# Minibinder design against bacterial phosphocarrier protein HPr

Target, HPr: MIRKTIVIVNTLGMHARPATMIVKAATKYRSDFRLIKGDTEINGKSIMGVMTLAAEFGSELELVADGVDEEFLINEISELFASKFGEE

Starting binder: SEEEFIEALEEVFEAAENGGLDDEDLIEVLDLADDEEIEDELHELFLEMLEALRNGEFRKKKRRIRRAMRRIIRLARR

Predicted structure:
Amino acid sequence: MIRKTIVIVNTLGMHARPATMIVKAATKYRSDFRLIKGDTEINGKSIMGVMTLAAEFGSELELVADGVDEEFLINEISELFASKFGEE
Amino acid sequence: SEEEFIEALEEVFEAAENGGLDDEDLIEVLDLADDEEIEDELHELFLEMLEALRNGEFRKKKRRIRRAMRRIIRLARR
């Protein structure tokens, strides 16, 4: 199991497009994937969950991956956040 | 295509109305949206729909949700 804290750095935050990118990336892996903001935990492979997290620019999220490919999953998701989902 | 997008969006509304909305329905619509303005409008629409379903208020907000959908459909037709 890997836990990693990231900060949202794209200006518009976790809106529909970033949420879709996260879900599509995460569903390629066998590991469980969750996103945590404060006391709220959601399934990172569910678009309904990710969109309702309502994470804004500057928010801290905890990424939790647990499974055989957890390292690859965390790395790919981390890169999406670091690259600002191709946004500003 | 425009026609596929409109069809998928209507299916999302119908599924929400009948209590059968799932992730595949939402992802299909979002995949068919290729305009940033449409994506932004869909984001707001879906959040409103999900909140209404979660609170048991979908019937109460149905007219407002339908109005927002028609606006998005007009954007897609351009």

All structures were modeled, and the effects on binding are estimates that no experiment has tested.

Trial 1. H43Y+L50I replaced the binder's H43, which lay against target H15, A16 and M51, and L50, which touched target M48. Predicted affinity was higher than at the start, and the variant became the parent sequence. Y43 kept those neighbors and hydrogen-bonded to the M51 backbone, while I50 also reached target T52. Either addition may have helped.

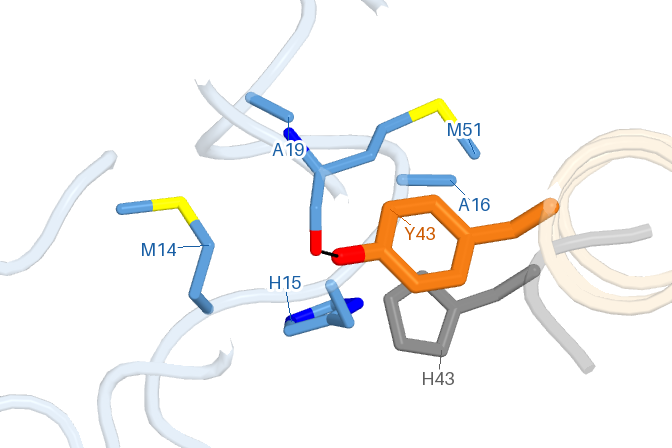
H43Y near target H15, A16 and M51, with the old side chain gray, the new one orange and target residues blue. In every panel, a dashed line is a polar contact in that particular model; the description keeps to bonds found in a majority of the models.

Trial 2. E39L+Y43D+I50A changed both new residues and binder E39, which grazed target A16. The modeled interaction lost strength against the parent sequence. D43 bonded to the backbone of target A16 instead of M51, A50 hardly reached target M48, and binder D23 lost two hydrogen bonds. Smaller side chains probably left hydrophobic surface uncovered.

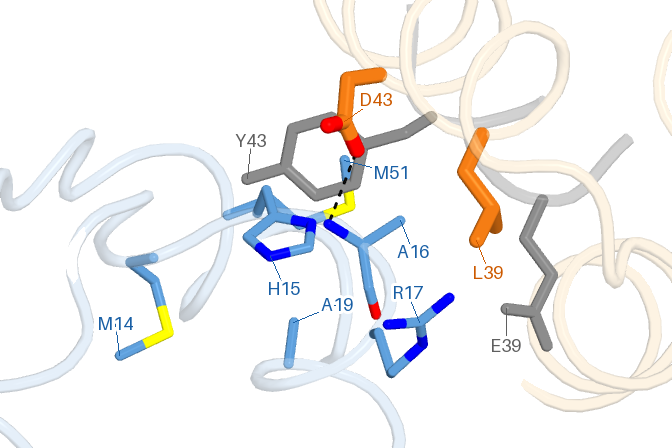
Y43D and E39L near target H15, A16, R17 and M51.

Trial 3. D23N+E39R altered the binder's peripheral E39 and its D23, which hydrogen-bonded to target S46 and the backbone of I47 and M48. The pair was predicted to disfavor binding. N23 bonded only to the target's K45 and I47 backbone, while R39 stayed marginal. Target I47 and M48 begin a helix, whose exposed backbone amides likely prefer a charged carboxylate.

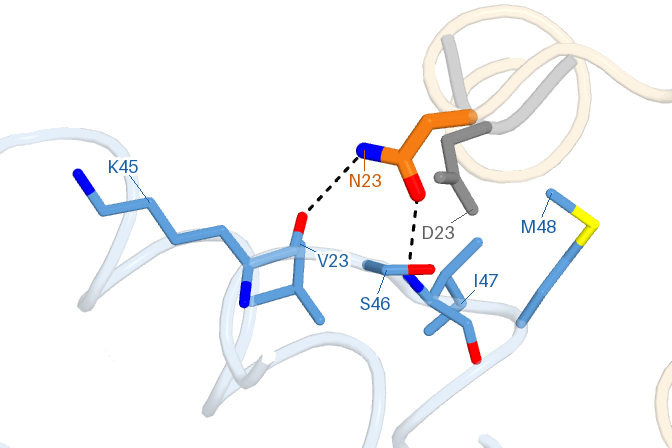
D23N near target K45, S46, I47 and M48.

Trial 4. Y43D+I50L replaced the tyrosine contacting target H15, A16 and M51 and the isoleucine contacting target M48 and T52. Checked in silico, it looked like a downgrade. L50 kept both partners, but D43 lost target M51, suggesting that removing the ring cost more.

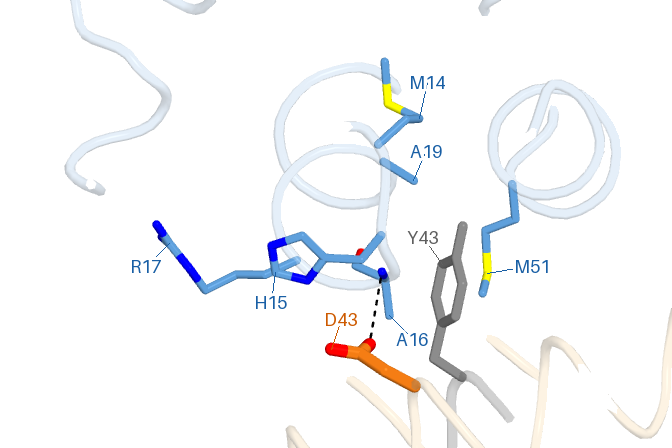
Y43D beside target H15, A16 and M51.

Trial 5. D25H+L26V+L47P changed binder D25, which had no steady contact, L26, against target I47 and M48, and L47, against target M51 and T52. Predicted affinity was far higher, making this the parent sequence. H25 stayed off the target, V26 kept its partners, and P47 met target A16 and M51. Binder Y43 traded target H15 and its M51 bond for R17, while binder R54 gained hydrogen bonds to target T52 and the M48 backbone. Shorter side chains may have allowed a closer fit, though no replacement was tested alone.

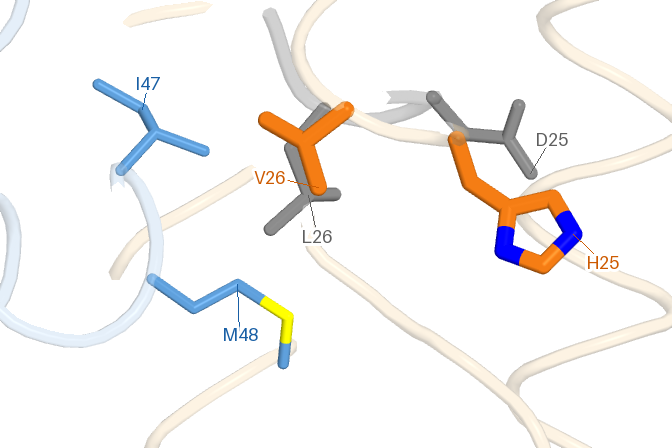
L26V and D25H with target I47 and M48.

Trial 6. Y43T+R54K replaced the tyrosine resting on target A16 and R17 and the arginine bonded to target M48 and T52. The computed interaction weakened relative to the parent sequence. T43 touched target H15 and bonded to the A16 backbone, but K54 made no lasting contact. Lysine may have been unable to reproduce the bonds of arginine's broader guanidinium group.

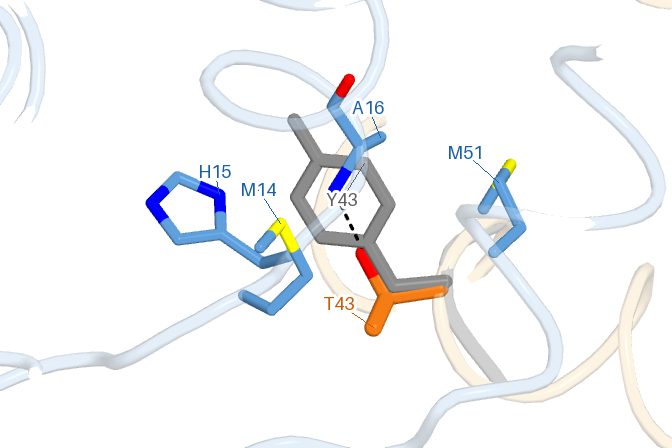
Y43T near target H15, A16 and M51, with the old binder laid onto the new pose.

Trial 7. I27M+Y43S changed the same tyrosine and binder I27, which touched target I47. The replacements favored binding in the model and were carried forward. M27 added target K24, and S43 touched target H15 and bonded to the A16 backbone, though binder R54 lost its bond to target M48. Serine's contacts matched threonine's, hinting that the preceding loss came from R54K.

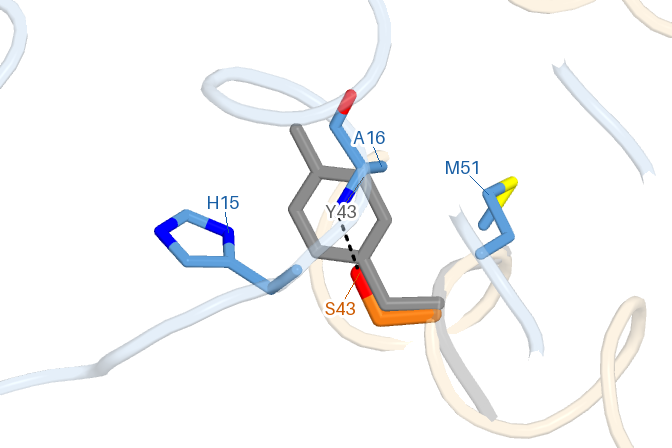
Y43S near target H15, A16 and M51, with the old binder superposed on the new pose.

Trial 8. L21K+P47A replaced binder residues lying against target M48 and M51, respectively. In silico, it looked like a large downgrade. K21 still touched M48, but A47 had no steady partner, and binder D23 and R54 each lost a hydrogen bond. Losing proline's fit, placing a charge beside methionine, or both could explain this.

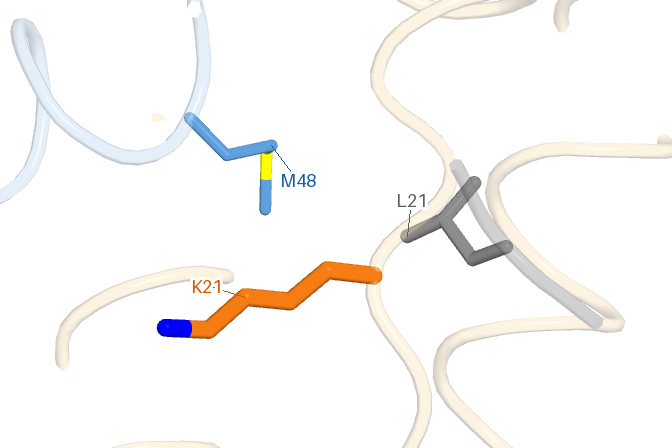
L21K beside target M48.

Trial 9. D23N+F46Y changed the aspartate bonded to target S46, I47 and M48 and the phenylalanine against target M51. Predicted affinity was lower than the parent sequence's. Y46 retained M51, whereas N23 lost the bond to the target's I47 backbone. This again suggested a preference for carboxylate, although the added tyrosine hydroxyl could also have mattered.

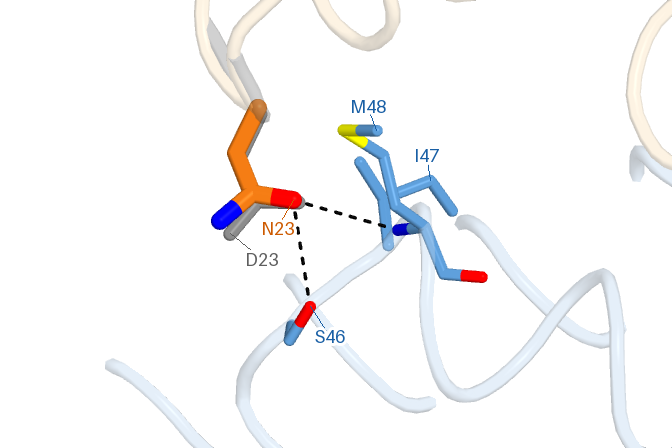
D23N with target S46, I47 and M48.

Trial 10. D22T+E39D altered binder D22, which brushed target M48, and E39, which brushed target A16 and R17. The modeled interaction kept roughly the strength of the parent sequence, which was retained. T22 and D39 only grazed target M48 and A16, respectively, probably too lightly to matter.

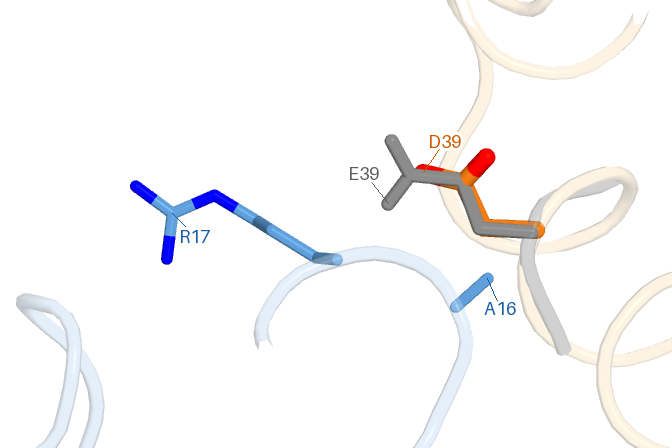
E39D near target A16 and R17.

Trial 11. D23P+E39D changed that same glutamate and the aspartate bonded to target S46, I47 and M48. The pair was predicted to disfavor binding strongly. P23 kept only a packing contact with M48, and binder R54 lost its bond to target T52. D39 bonded to target H15 and the R17 backbone, apparently too little compensation for a proline side chain that cannot hydrogen-bond.

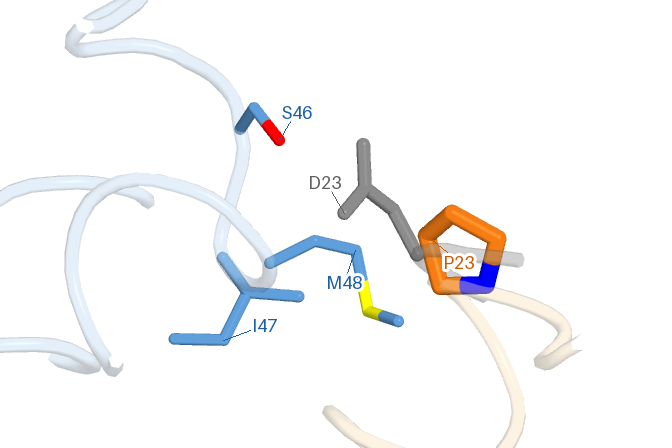
D23P with target S46, I47 and M48.

Trial 12. S43F+E51L replaced the serine contacting target H15 and A16 and a glutamate just within reach of target T52. Checked computationally, it looked like a wash and was not kept. F43 rested on target A16 and R17, and L51 on T52. Added nonpolar contact may have balanced the loss of serine's hydrogen bond.

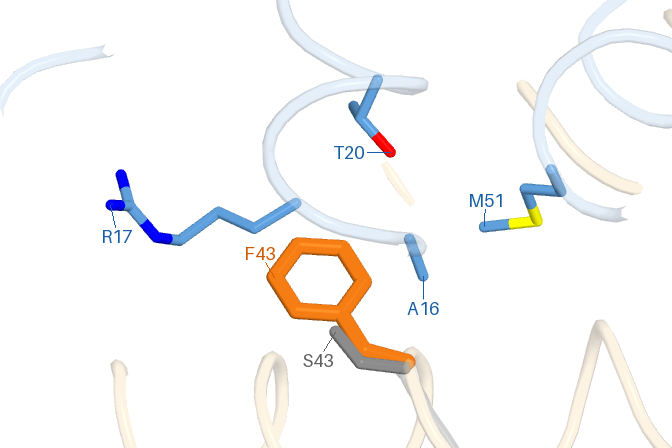
S43F near target A16, R17, T20 and M51, with the old binder laid onto the new pose.

Trial 13. L21T+D23Y+E39Y changed the leucine on target M48, the aspartate bonded to target S46, I47 and M48, and the glutamate near target A16 and R17. Predicted affinity was far lower. The binder could not be placed reliably, so contacts offer no explanation. A bulky ring in the aspartate's place is one plausible cause.

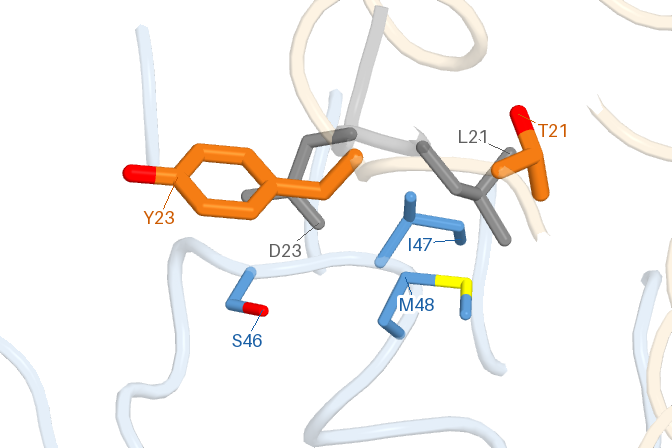
D23Y and L21T with target S46, I47 and M48.

Trial 14. D31L+E39D replaced binder D31, salt-bridged to target K24, and the lightly engaged E39. The computed interaction held about the same strength, and the parent sequence stayed. L31 lay against K24, binder M27 gained target T20 and V23, and D39 remained marginal. Nonpolar packing seemingly made up for the lost charge pair.

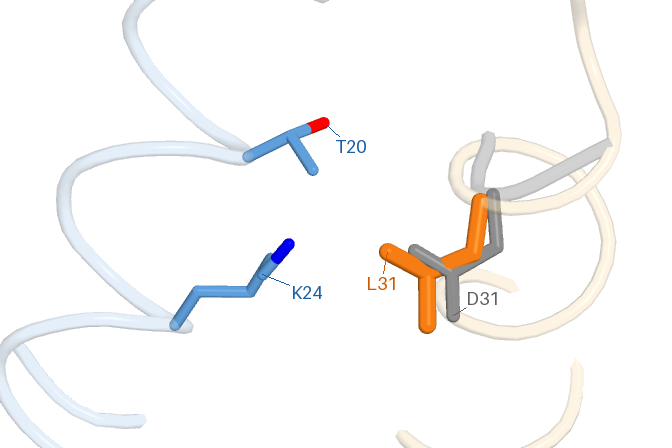
D31L near target T20 and K24.

Trial 15. D22T+D40M changed binder D22, which skimmed target M48, and D40, which had no steady contact. The pair favored binding in the model and entered the parent sequence. T22 remained peripheral, M40 lay against target H15, and binder E39 gained hydrogen bonds to H15 and the target's A16 backbone. As D22T had been part of a neutral pair in trial 10, D40M was the likelier contributor.

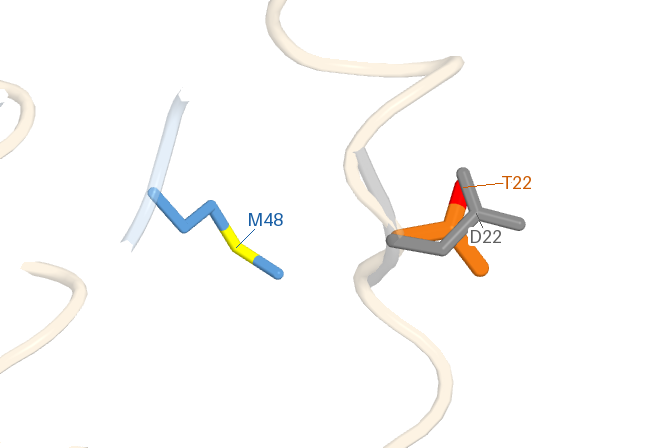
D22T beside target M48.

Trial 16. D23T+P47L replaced the aspartate bonded to target S46, I47 and M48 and the proline against target M51. In silico, it looked like a major downgrade. The binder shifted: T23 touched target V23 and I47 without hydrogen bonds, L47 met target M51 and T52, and binder L21 and V26 left target M48. Lost anchoring, leucine's bulk, or both probably displaced it.

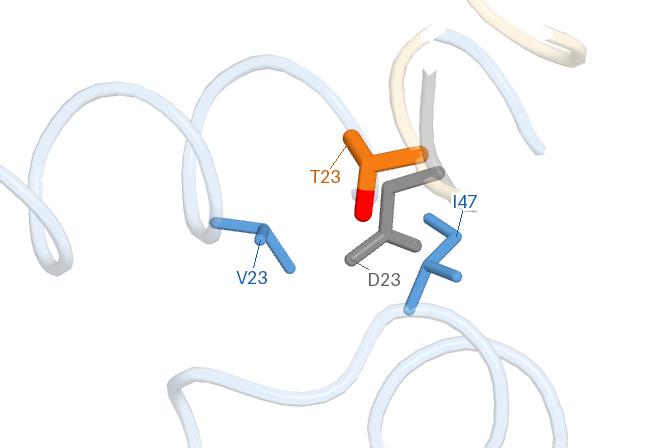
D23T near target V23 and I47, with the old binder superposed on the new pose.

Trial 17. E2K+E39D changed binder E2, which had no steady contact, and E39, now bonded to target H15 and the backbone of A16 and R17. Predicted affinity was about the same, and neither replacement was kept. K2 stayed off the target, while D39 retained the H15 and R17 bonds, suggesting that either acid can serve here.

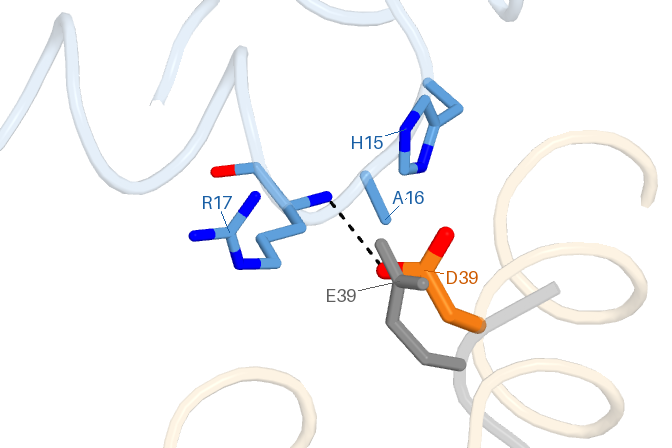
E39D with target H15, A16 and R17.

The best design came from trial 15 and was predicted to bind far better than the start. It carried D22T+D25H+L26V+I27M+D40M+H43S+L47P+L50I.

Final binder: SEEEFIEALEEVFEAAENGGLTDEHVMEVLDLADDEEIEMELSELFPEMIEALRNGEFRKKKRRIRRAMRRIIRLARR

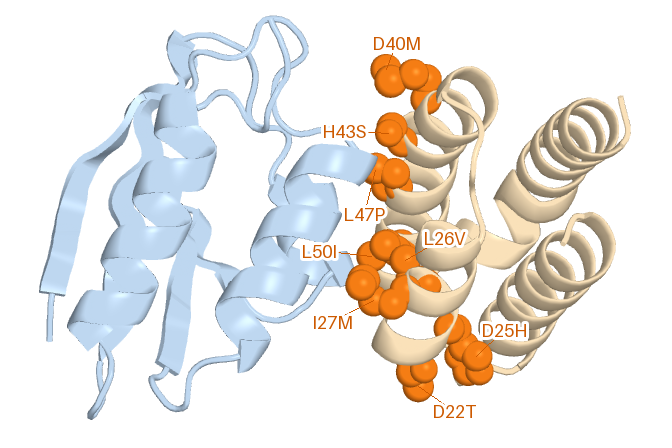
The final complex, with the target pale blue, the binder pale orange and side chains that differ from the start as orange spheres.

The predictions favor an aspartate at binder position 23, hydrogen-bonding to target S46 and the backbone of I47 and M48. Around it, they favor nonpolar cover: binder L21, V26, M27, L30 and I50 over target I47 and M48, and binder F46 and P47 against target M51. Near target H15, A16 and R17, the preferred binder has an acid at 39, methionine at 40 and serine at 43, though an aromatic residue at 43 was also tolerated. Binder R54 supplies a bond to target T52, while the salt bridge from binder D31 to target K24 appears replaceable.

The predictions argue most consistently against replacing binder D23, since every variant that did so fared worse. They also discourage losing binder P47, polar residues at 21, aspartate at 43, alanine at 50 and lysine at 54, although each was tested only alongside other replacements.